The target was a response regulator transcription factor from Lewinellaceae, possibly a single domain of the full protein. Its site spanned helix, strand and loop, and mixed aromatic and aliphatic side chains with acidic groups and exposed backbone. The binder was a 70-residue helical minibinder.

Target sequence: MTPLRCLLIDDERLARVELRALLEEHPGVEVLADTGTPAAVPDLVTQWRPDLIFLDINMPACNGFELLSHLPSCPPVVFVTAYEEFALQAFSVHALDYLLKPVQPARLAETLRVVRERLHAERGQDRKIFIATAKGGHYLALNEVFLIRAYDHYLRLYSPGGTDLIHHGLASFLATCPEHEFFRANRSEAIRIAAVVGTGRLSRGRLLLELPQGHRVRVSESQSILWRKRKYPGGEE

Starting binder: MSLVERLRALLKEYGAEQLAIQAEIRRAREAAERGDEEGAERLREAKRRFFEVFYIQLPIWRRFVEARRQ

Computed backbone of the complex, before any changes:
């Protein structure tokens, strides 16, 4: 499990100690740093590249949203507040954007779960791969890739715009992708599950997967069993 | 101005308002600690206003993040 890497921003040392203690009860959460100084936040974000920020909205002289707006990229922010509960009730606010002090363990656990789900979805949607060429390069959006084919020490990435090569191993590349985005059909080929446009059957219960632009991929016997077990389209036979 | 620039400008304006409210919270808290009954009421009202301004900013922030990703 990849750790969720967090920053804590609160001008009260005791509050930072208390939140850190709660977070340390969660395996797979790593507190990278904490600060009581709003001015330090941009440098910490650049240095540590956190997945999540906990920010106390009550900090003196904190212009939190404006401060965050100048970062080139900002991870999800969970706001922490000590203000009275009745003020929160007056405004319909998603509980997942807020933690009320004192922070309750169950509320923190739910917040962490939802943040992980958001980060996994966003990484799958936003990932781009730089394709170097003799004259410079271009970016390929991973979500456009529907077929990956291993060739020697390279992967050929198929998208509507054509094919691109990267120097990478297939298994290690797939390990960086969200679960259930790609399916390894055989030793040398993986496909985007959502891109399958048709299915057929081959001997010994093997599947044939049809992909955009007329590509067809044969699924190994063992992977055909797995495809059916996961109930992906066209596998129930 | 682009949508992203307009949204950032709004966050800056509301942020300046929040800073002013934080100063009022400090003044009202000091008055309440001296036993001034009007200070205690000013403190409750300033906290309420701070929270209202924060809630106005939250959807603006969400929209800013979405717009910048496009």
């Amino acid at each position: 499990m990849t750790p969720l890497r967090c920053l804590l921003i609160d001008d009260e040392r005791l509050a930072r100690v208390e939140l850190r203690a709660l977070l340390e009860e969660h395996p797979g959460v790593e507190v990278l740093a904490d600060t009581g100084t709003p001015a330090a936040v941009p440098d910490l974000v650049t240095q540590w590249r956190p997945d999540l920020i906990f920010l106390d909205i009550n900090m003196p002289a904190c212009n939190g949203f404006e401060l965050l707006s100048h970062l080139p990229s900002c991870p999800p922010v969970v706001f922490v507040t000590a203000y009275e509960e009745f003020a929160l009730q007056a405004f319909s606010v998603h509980a997942l954007d807020y933690l009320l002090k004192p922070v309750q363990p169950a509320r923190l656990a739910e917040t962490l779960r939802v943040v992980r789900e958001r980060l996994h979805a966003e990484r799958g949607q936003d990932r781009k791969i730089f394709i170097a060429t003799a004259k410079g390069g271009h970016y390929l959006a991973l979500n456009e890739v529907f077929l990956i084919r291993a060739y020697d020490h390279y992967l050929r990435l198929y998208s509507p715009g054509g094919t691109d090569l990267i120097h990478h191993g297939l298994a290690s590349f797939l390990a960086t992708c969200p679960e259930h985005e790609f399916f390894r059909a055989n030793r040398s080929e993986a496909i985007r599950i959502a891109a399958v446009v048709g299915t057929g059957r081959l001997s010994r219960g093997r599947l044939l997967l049809e992909l955009p632009q007329g590509h067809r991929v044969r699924v190994s016997e063992s992977q055909s069993i797995l495809w059916r077990k996961r109930k992906y389209p066209g596998g129930e036979e | 101005m682009s949508l992203v620039e307009r949204l950032r400008a709004l966050l800056k304006e509301y942020g300046a308002e929040q800073l002013a409210i934080q100063a009022e919270i400090r003044r009202a808290r000091e008055a309440a600690e001296r036993g001034d009954e009007e200070g205690a009421e000013r403190l409750r009202e300033a906290k309420r206003r701070f929270f209202e301004v924060f809630y106005i900013q939250l959807p603006i922030w969400r929209r800013f993040v979405e717009a910048r990703r496009q």

All structures and outcomes here came from a predictive model, and none from an assay. Each step made swaps in the binder's parent sequence, the best design up to that point, and was judged against it.

## Step 1: F51→E/R68→S

On the binder's second helix, F51 rested against target A87, and R68 hydrogen-bonded to the backbone of target S69 and L71. In a word, the prediction for this pair was worse. The model could not settle on a pose. Glutamate brought charge to a nonpolar contact, and serine probably lacked arginine's reach, so either could have been responsible.

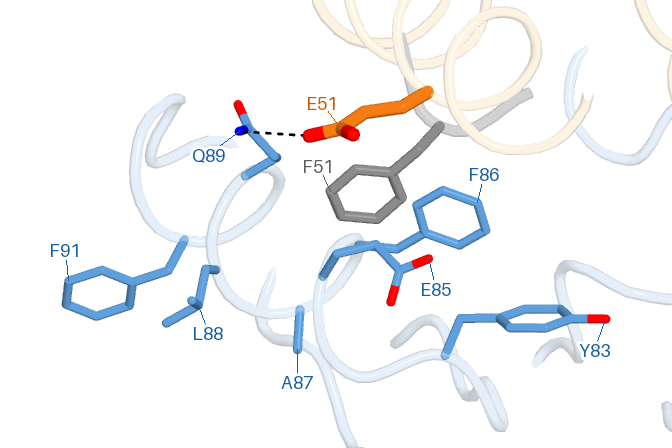
F51→E near target F86, A87 and L88, with the old side chain gray, the new one orange and target residues blue. Throughout, dashed lines are the polar contacts of just the one model drawn; the text goes by what most predictions agree on, which may be fewer bonds.

## Step 2: F50→E/F54→V/R69→N

Binder F50 lay against target I57 and Y83, and F54 against target I57, F65 and F79. Binder R69 formed salt bridges with target E122 and D126. The sequence containing these swaps was predicted to bind far more loosely and had no reliable placement. Removing two rings from the hydrophobic face, along with a charge pair, probably left too little to hold it.

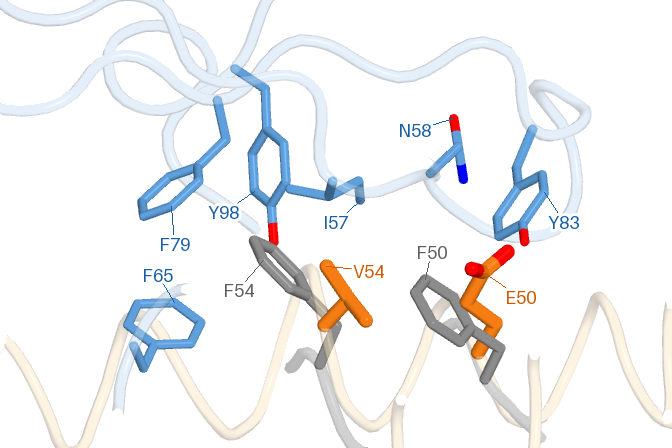
F54→V and F50→E laid onto the parent's pose, near target I57, F65, F79 and Y83.

## Step 3: R8→M/K12→P/R68→M

On the first helix, binder R8 hydrogen-bonded to the backbone of target S69 and touched H70, while K12 leaned on target E66. R68 also bonded to target backbone. Predicted binding was far weaker than the parent's, and the arrangement was uncertain. Methionine side chains cannot donate those hydrogen bonds, and proline may also have disrupted the helix.

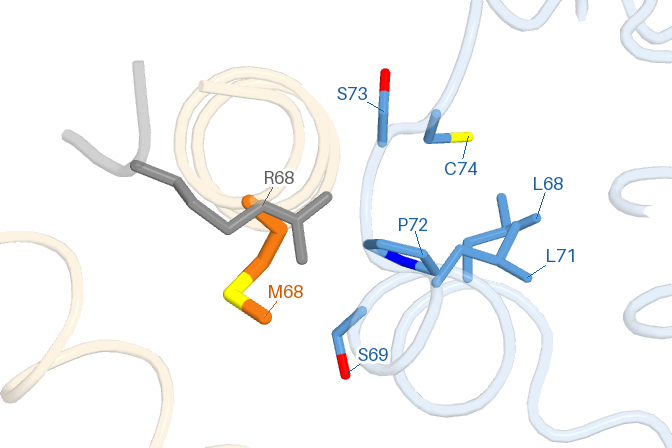
R68→M laid onto the parent's pose, beside target S69, L71 and P72.

## Step 4: R8→F/R68→V

These swaps replaced both binder arginines that bonded to the backbone of target S69, leaving K12 alone. Modelled affinity decreased sharply, with no trustworthy pose. A large loss thus needed no proline, which suggested that this edge of the site required hydrogen-bond donors from one or both positions.

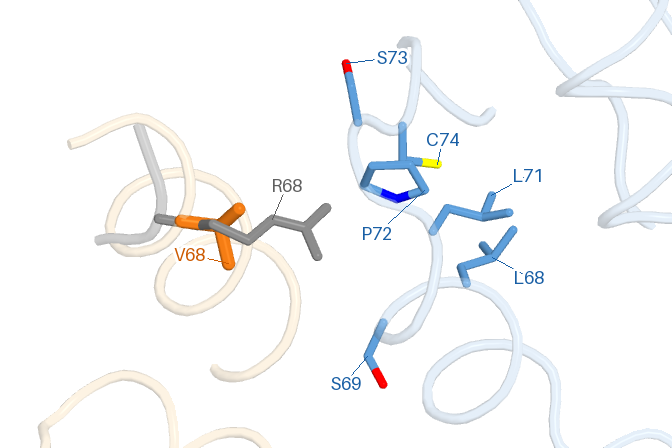
R68→V laid onto the parent's pose, next to target L68, S69 and L71.

## Step 5: L19→V/R29→K/F51→M

Binder L19 touched target A61 and C62, R29 had no lasting contact, and F51 sat on target A87. In this variant, predicted recognition of the target was better, and it became the parent sequence.

V19 kept only target A61, and K29 stayed clear. M51 reached target I57, Y83 and F86. Binder F50 added target N58, while Y55 gained target A87 and a hydrogen bond to Y98. Flexible methionine may have fitted this patch better than a rigid ring, though no swap was tested alone.

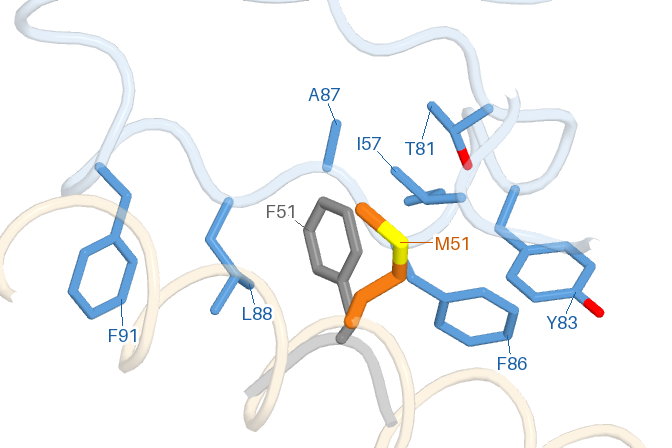
F51→M among target I57, Y83, F86 and A87.

## Step 6: R8→S/R44→K/F50→Y

Binder R8 engaged target S69 and H70, R44 grazed target F86, and F50 contacted target I57, N58 and Y83. The one-word summary of this prediction was worse.

Neither S8 nor K44 held on to the target, and binder R68 lost a bond to the backbone of target P72. Y50 kept target I57 and Y83 and bonded to the I57 backbone, but left N58. The added bond apparently did not offset the losses.

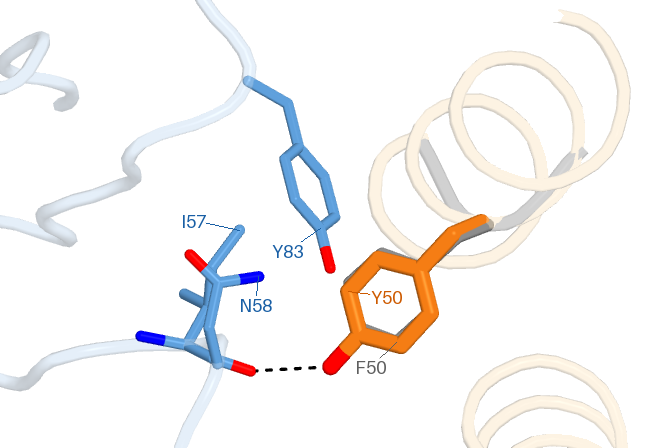
F50→Y near target I57, N58 and Y83, with the old binder laid onto the new pose.

## Step 7: F50→Y/R62→L

The swap at F50, over target I57, N58 and Y83, came this time with one at binder R62, the salt-bridge partner of target D97. This sequence was expected to bind much more loosely.

Y50 behaved as before. L62 touched target V93, but the salt bridge was gone. Binder Y55 also lost target Y98, and K47 lost target F86. The steeper fall than in step 6 pointed toward the missing charge pair, although the other swaps differed too.

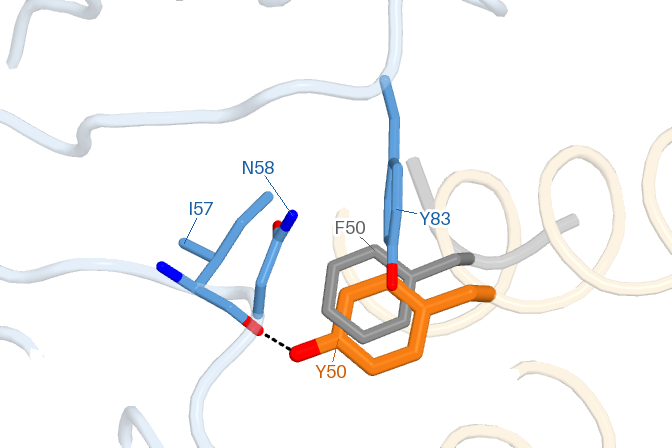
F50→Y alongside target I57, N58 and Y83.

## Step 8: Q57→N/W61→M

Binder Q57 touched target F65, and W61 spread across target F65, L68, S69 and C74. Computed binding fell below that of the parent sequence.

N57 still met target F65, while M61 kept all but S69. Binder K47 and R48 lost target F86, and F50 lost target N58, despite gains for V19, Q22 and Y55. Two smaller side chains probably filled the space around target F65 less completely.

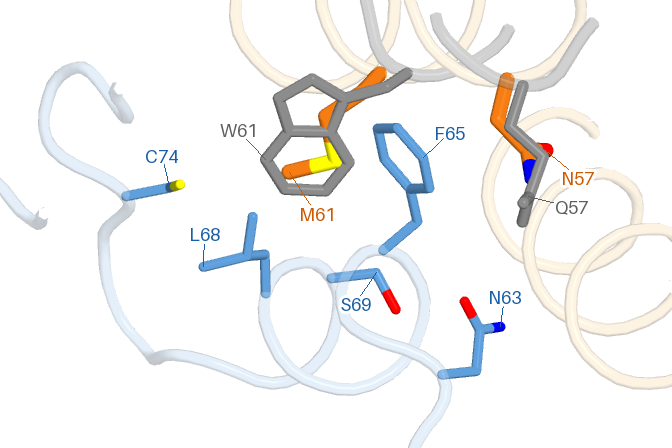
W61→M and Q57→N near target F65, L68, S69 and C74.

## Step 9: K12→S/F50→L

Binder K12 lay along target E66, and F50 covered target I57, N58 and Y83. The variant's predicted affinity decreased.

S12 hydrogen-bonded to target E66, and binder Q18 and Q22 gained bonds to the backbone of target I57. However, L50 no longer reached I57, and binder I25 lost target Y83. As in step 6, new hydrogen bonds did not ensure a gain, perhaps because nonpolar packing had thinned.

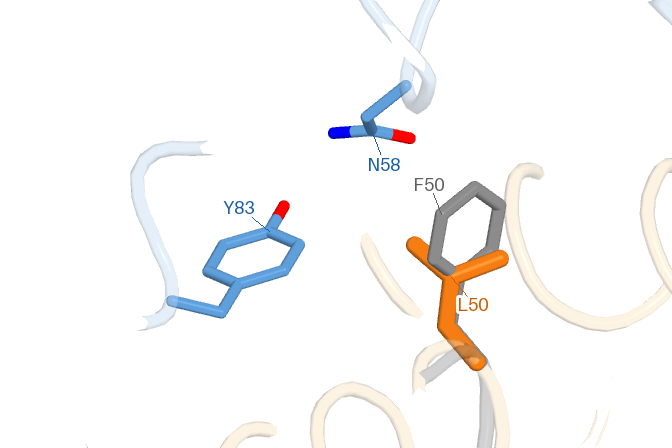
F50→L near target N58 and Y83, with the old binder laid onto the new pose.

## Step 10: F50→L/R62→K/R68→W

Besides F50 on target I57, N58 and Y83, this step changed R62, paired with target D97, and R68, bonded to the backbone of target S69, L71 and P72. Modelled recognition was much poorer, and no pose was dependable. Lysine kept its charge, but tryptophan could hardly reproduce arginine's several bonds. The three effects could not be separated.

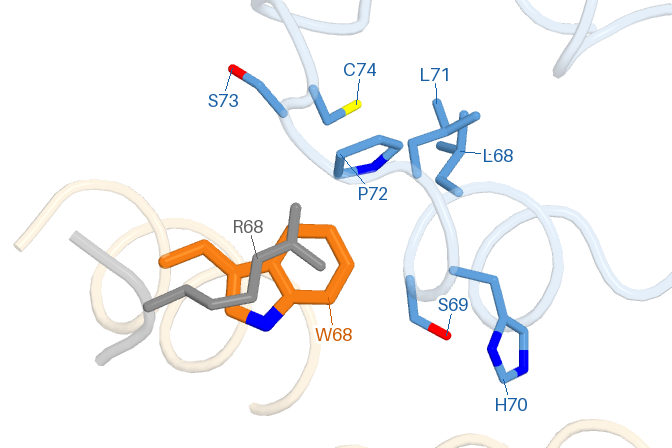
R68→W laid onto the parent's pose, beside target S69, L71 and P72.

## Step 11: L11→A/L58→E/R62→V

Binder L11 rested on target F65, its backbone bonded to target N63. L58 met target F65 and F79, and R62 paired with target D97. The prediction, put briefly, was far worse, and the binder's position was unresolved. A carboxylate against two phenylalanines was a likely cost, on top of reduced packing and a removed salt bridge.

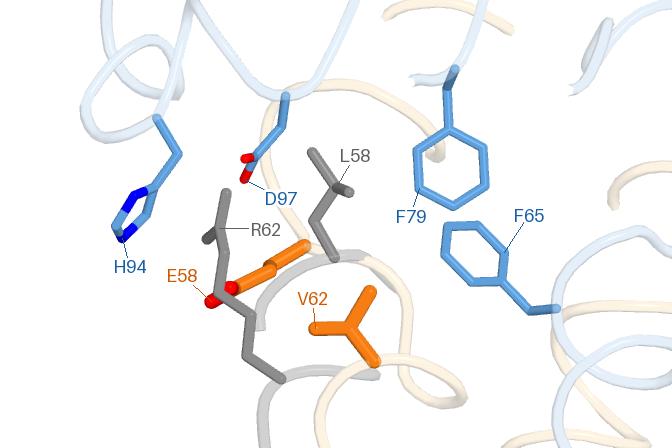
L58→E and R62→V laid onto the parent's pose, near target F65, F79 and D97.

## Step 12: A16→G/Q22→V/Q57→M

Binder A16 had no regular partner, Q22 hydrogen-bonded to the backbone of target M59, and Q57 touched target F65. The sequence with these swaps was predicted to bind more tightly and became the new parent.

G16 stayed out of contact, V22 settled on target P60, and M57 lay against target F65. Binder V19 shifted from target A61 to C62 and N63, Q18 bonded to target N63, and M51 lost target I57. Nonpolar side chains plausibly suited the proline and phenylalanine rings better than glutamines had, but the credit belonged to the set.

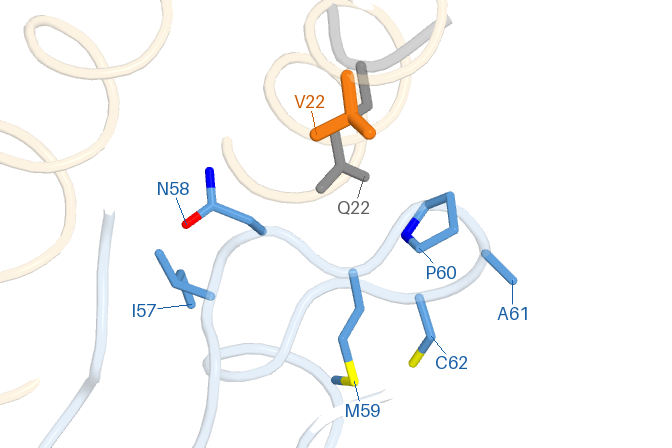
Q22→V beside target N58, M59 and P60.

## Step 13: K12→N/G15→H/R68→S

Binder K12 contacted target E66, G15 brushed target N63, and R68 bonded to the backbone of target S69 and L71. Expected binding was far below the parent's, and the model found no convincing complex. Histidine may have crowded the space that glycine left open. As in every earlier variant lacking R68, the pose was uncertain, though that residue had never changed alone.

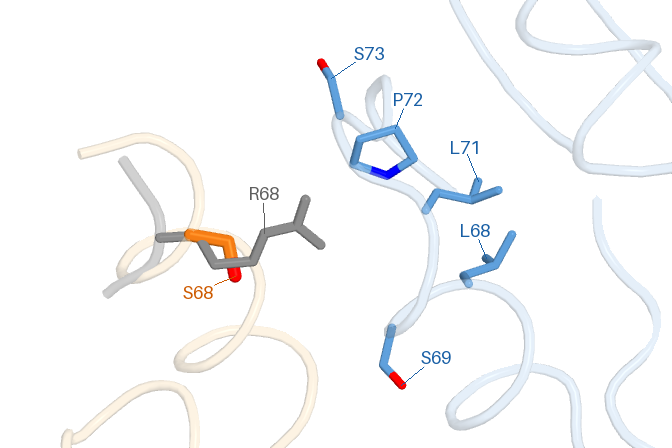
R68→S laid onto the parent's pose, near target S69, L71 and P72.

## Step 14: M57→L/R62→L

Binder M57 sat on target F65, and R62 formed its salt bridge with target D97. Computed affinity dropped relative to the parent sequence.

L57 kept target F65 and L62 met target H94, but the binder shifted. Its F54 and Y55 gained contacts around target F86, A90 and F91, while R44 and K47 lost target F86, and K47 also lost Y83. With step 7, this suggested that the salt bridge helped hold the second helix in position.

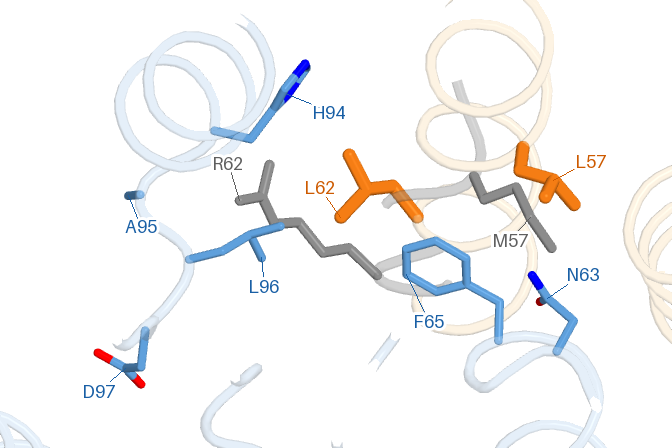
R62→L and M57→L near target F65, H94 and D97.

## Step 15: Q18→M/E30→A

Binder Q18 hydrogen-bonded to target N63, and E30 made no persistent contact. Predicted recognition of the target was better, and both swaps were carried forward.

M18 lay against target I57 and F65, while A30 stayed off the interface. The backbone of binder L11 bonded to target N63, and V19 regained target A61. Methionine probably extended the hydrophobic core, although an indirect contribution from A30 could not be excluded.

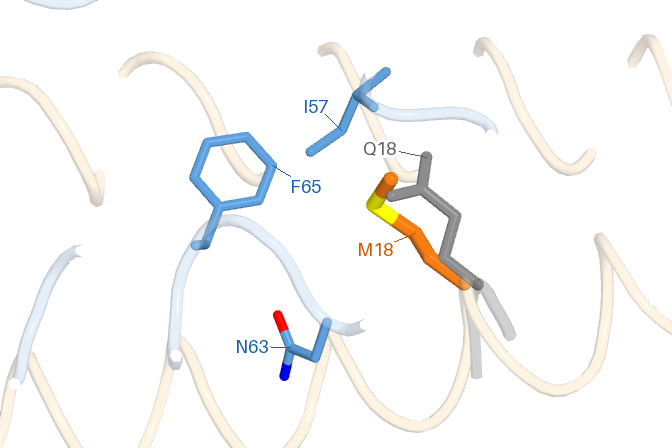
Q18→M near target I57, N63 and F65.

## Step 16: K47→L/R48→Q/Y55→L

Binder K47 and R48 flanked target F86, with K47 also on Y83. Binder Y55 touched target A87, L88, F91 and Y98, hydrogen-bonding to Y98 and the L88 backbone. Summed up, the prediction was much worse, with no credible docking. Leucine offered neither tyrosine's ring nor its hydroxyl, a likely cost, though the changes beside target F86 may also have mattered.

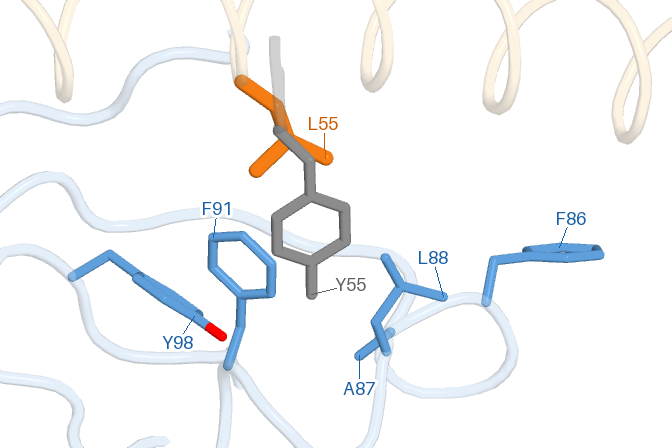
Y55→L laid onto the parent's pose, among target A87, L88, F91 and Y98.

## Step 17: L58→D/R62→I/F64→W

Binder L58 contacted target F79 and Y98, R62 paired with target D97, and F64 rested on target S69. This sequence was modelled as binding far more loosely, and its placement was doubtful. As in step 11, an acid facing aromatic rings came with loss of the salt bridge. Those shared changes could explain the result, leaving the effect of W64 unknown.

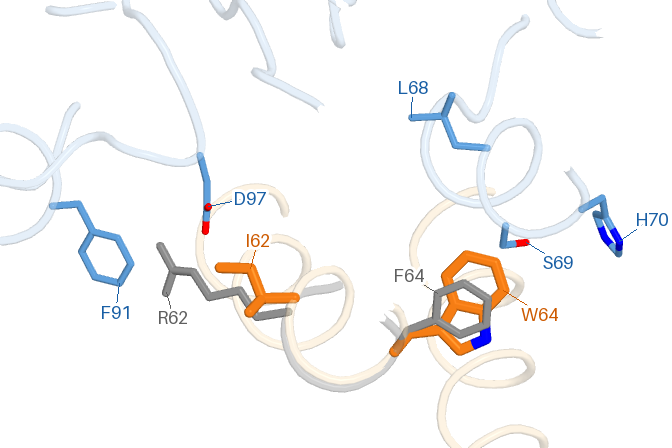
F64→W and R62→I laid onto the parent's pose, near target S69, H70 and D97.

## Step 18: V22→I/R44→M

Binder V22 touched target N58 and P60, and R44 only skimmed target F86. Predicted binding was much weaker than that of the parent sequence.

I22 and M44 kept the same contacts. Farther away, binder F54 lost target T81, and Y55 lost its bond to the backbone of target L88. These small changes did not explain so large a drop.

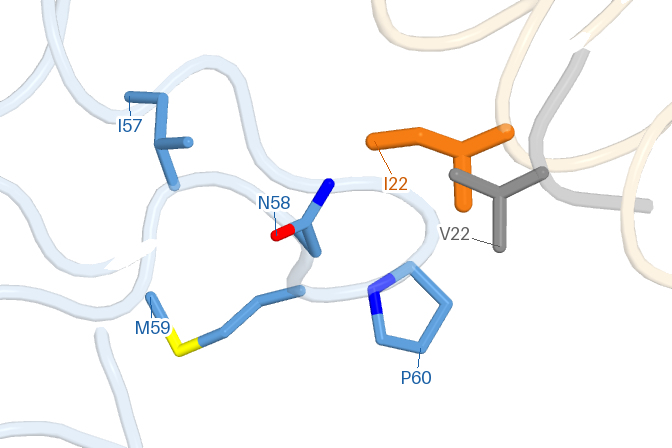
V22→I beside target N58, M59 and P60.

## The resulting design

The best design came from step 15 and carried A16→G/Q18→M/L19→V/Q22→V/R29→K/E30→A/F51→M/Q57→M. It was predicted to bind far better than the starting binder, with a confidently modelled interface.

Final binder: MSLVERLRALLKEYGGEMVAIVAEIRRAKAAAERGDEEGAERLREAKRRFMEVFYIMLPIWRRFVEARRQ

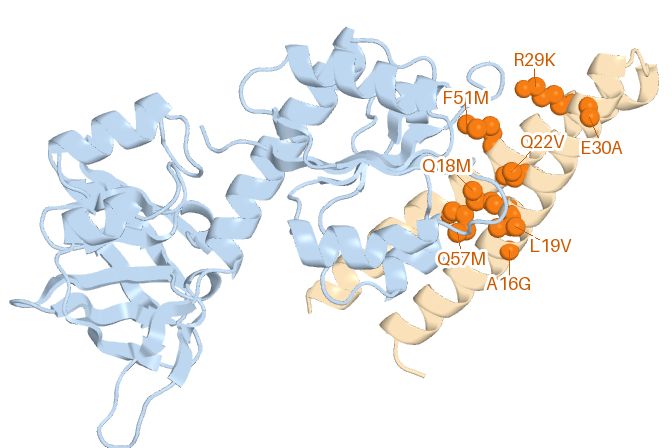
The whole final complex, with the target pale blue, the binder pale orange and side chains that differ from the start as orange spheres.

## What the target wants

The predictions favored broad hydrophobic cover of target I57, F65, F79, Y83 and Y98. On the binder, that meant phenylalanines at 50 and 54, tryptophan at 61, leucines at 11 and 58, and flexible methionines at 18, 51 and 57. Binder Y55 supplied both packing and hydrogen bonds at target L88 and Y98, and valines at 19 and 22 suited the target loop from N58 to N63.

Around that core, they favored long, positively charged binder side chains: R8 and R68 for the target backbone around S69, R62 for target D97, and R69 for target E122. K47 and R48 lay beside target F86.

They disfavored acids at binder positions 50, 51 and 58, smaller replacements for the aromatics at 50, 54, 55 and 61, and loss of the arginines, above all R62 and R68. Added hydrogen bonds did not reliably help, and even a conservative-looking pair of swaps could be costly. Since every swap came with others, these preferences remain inferences about individual positions.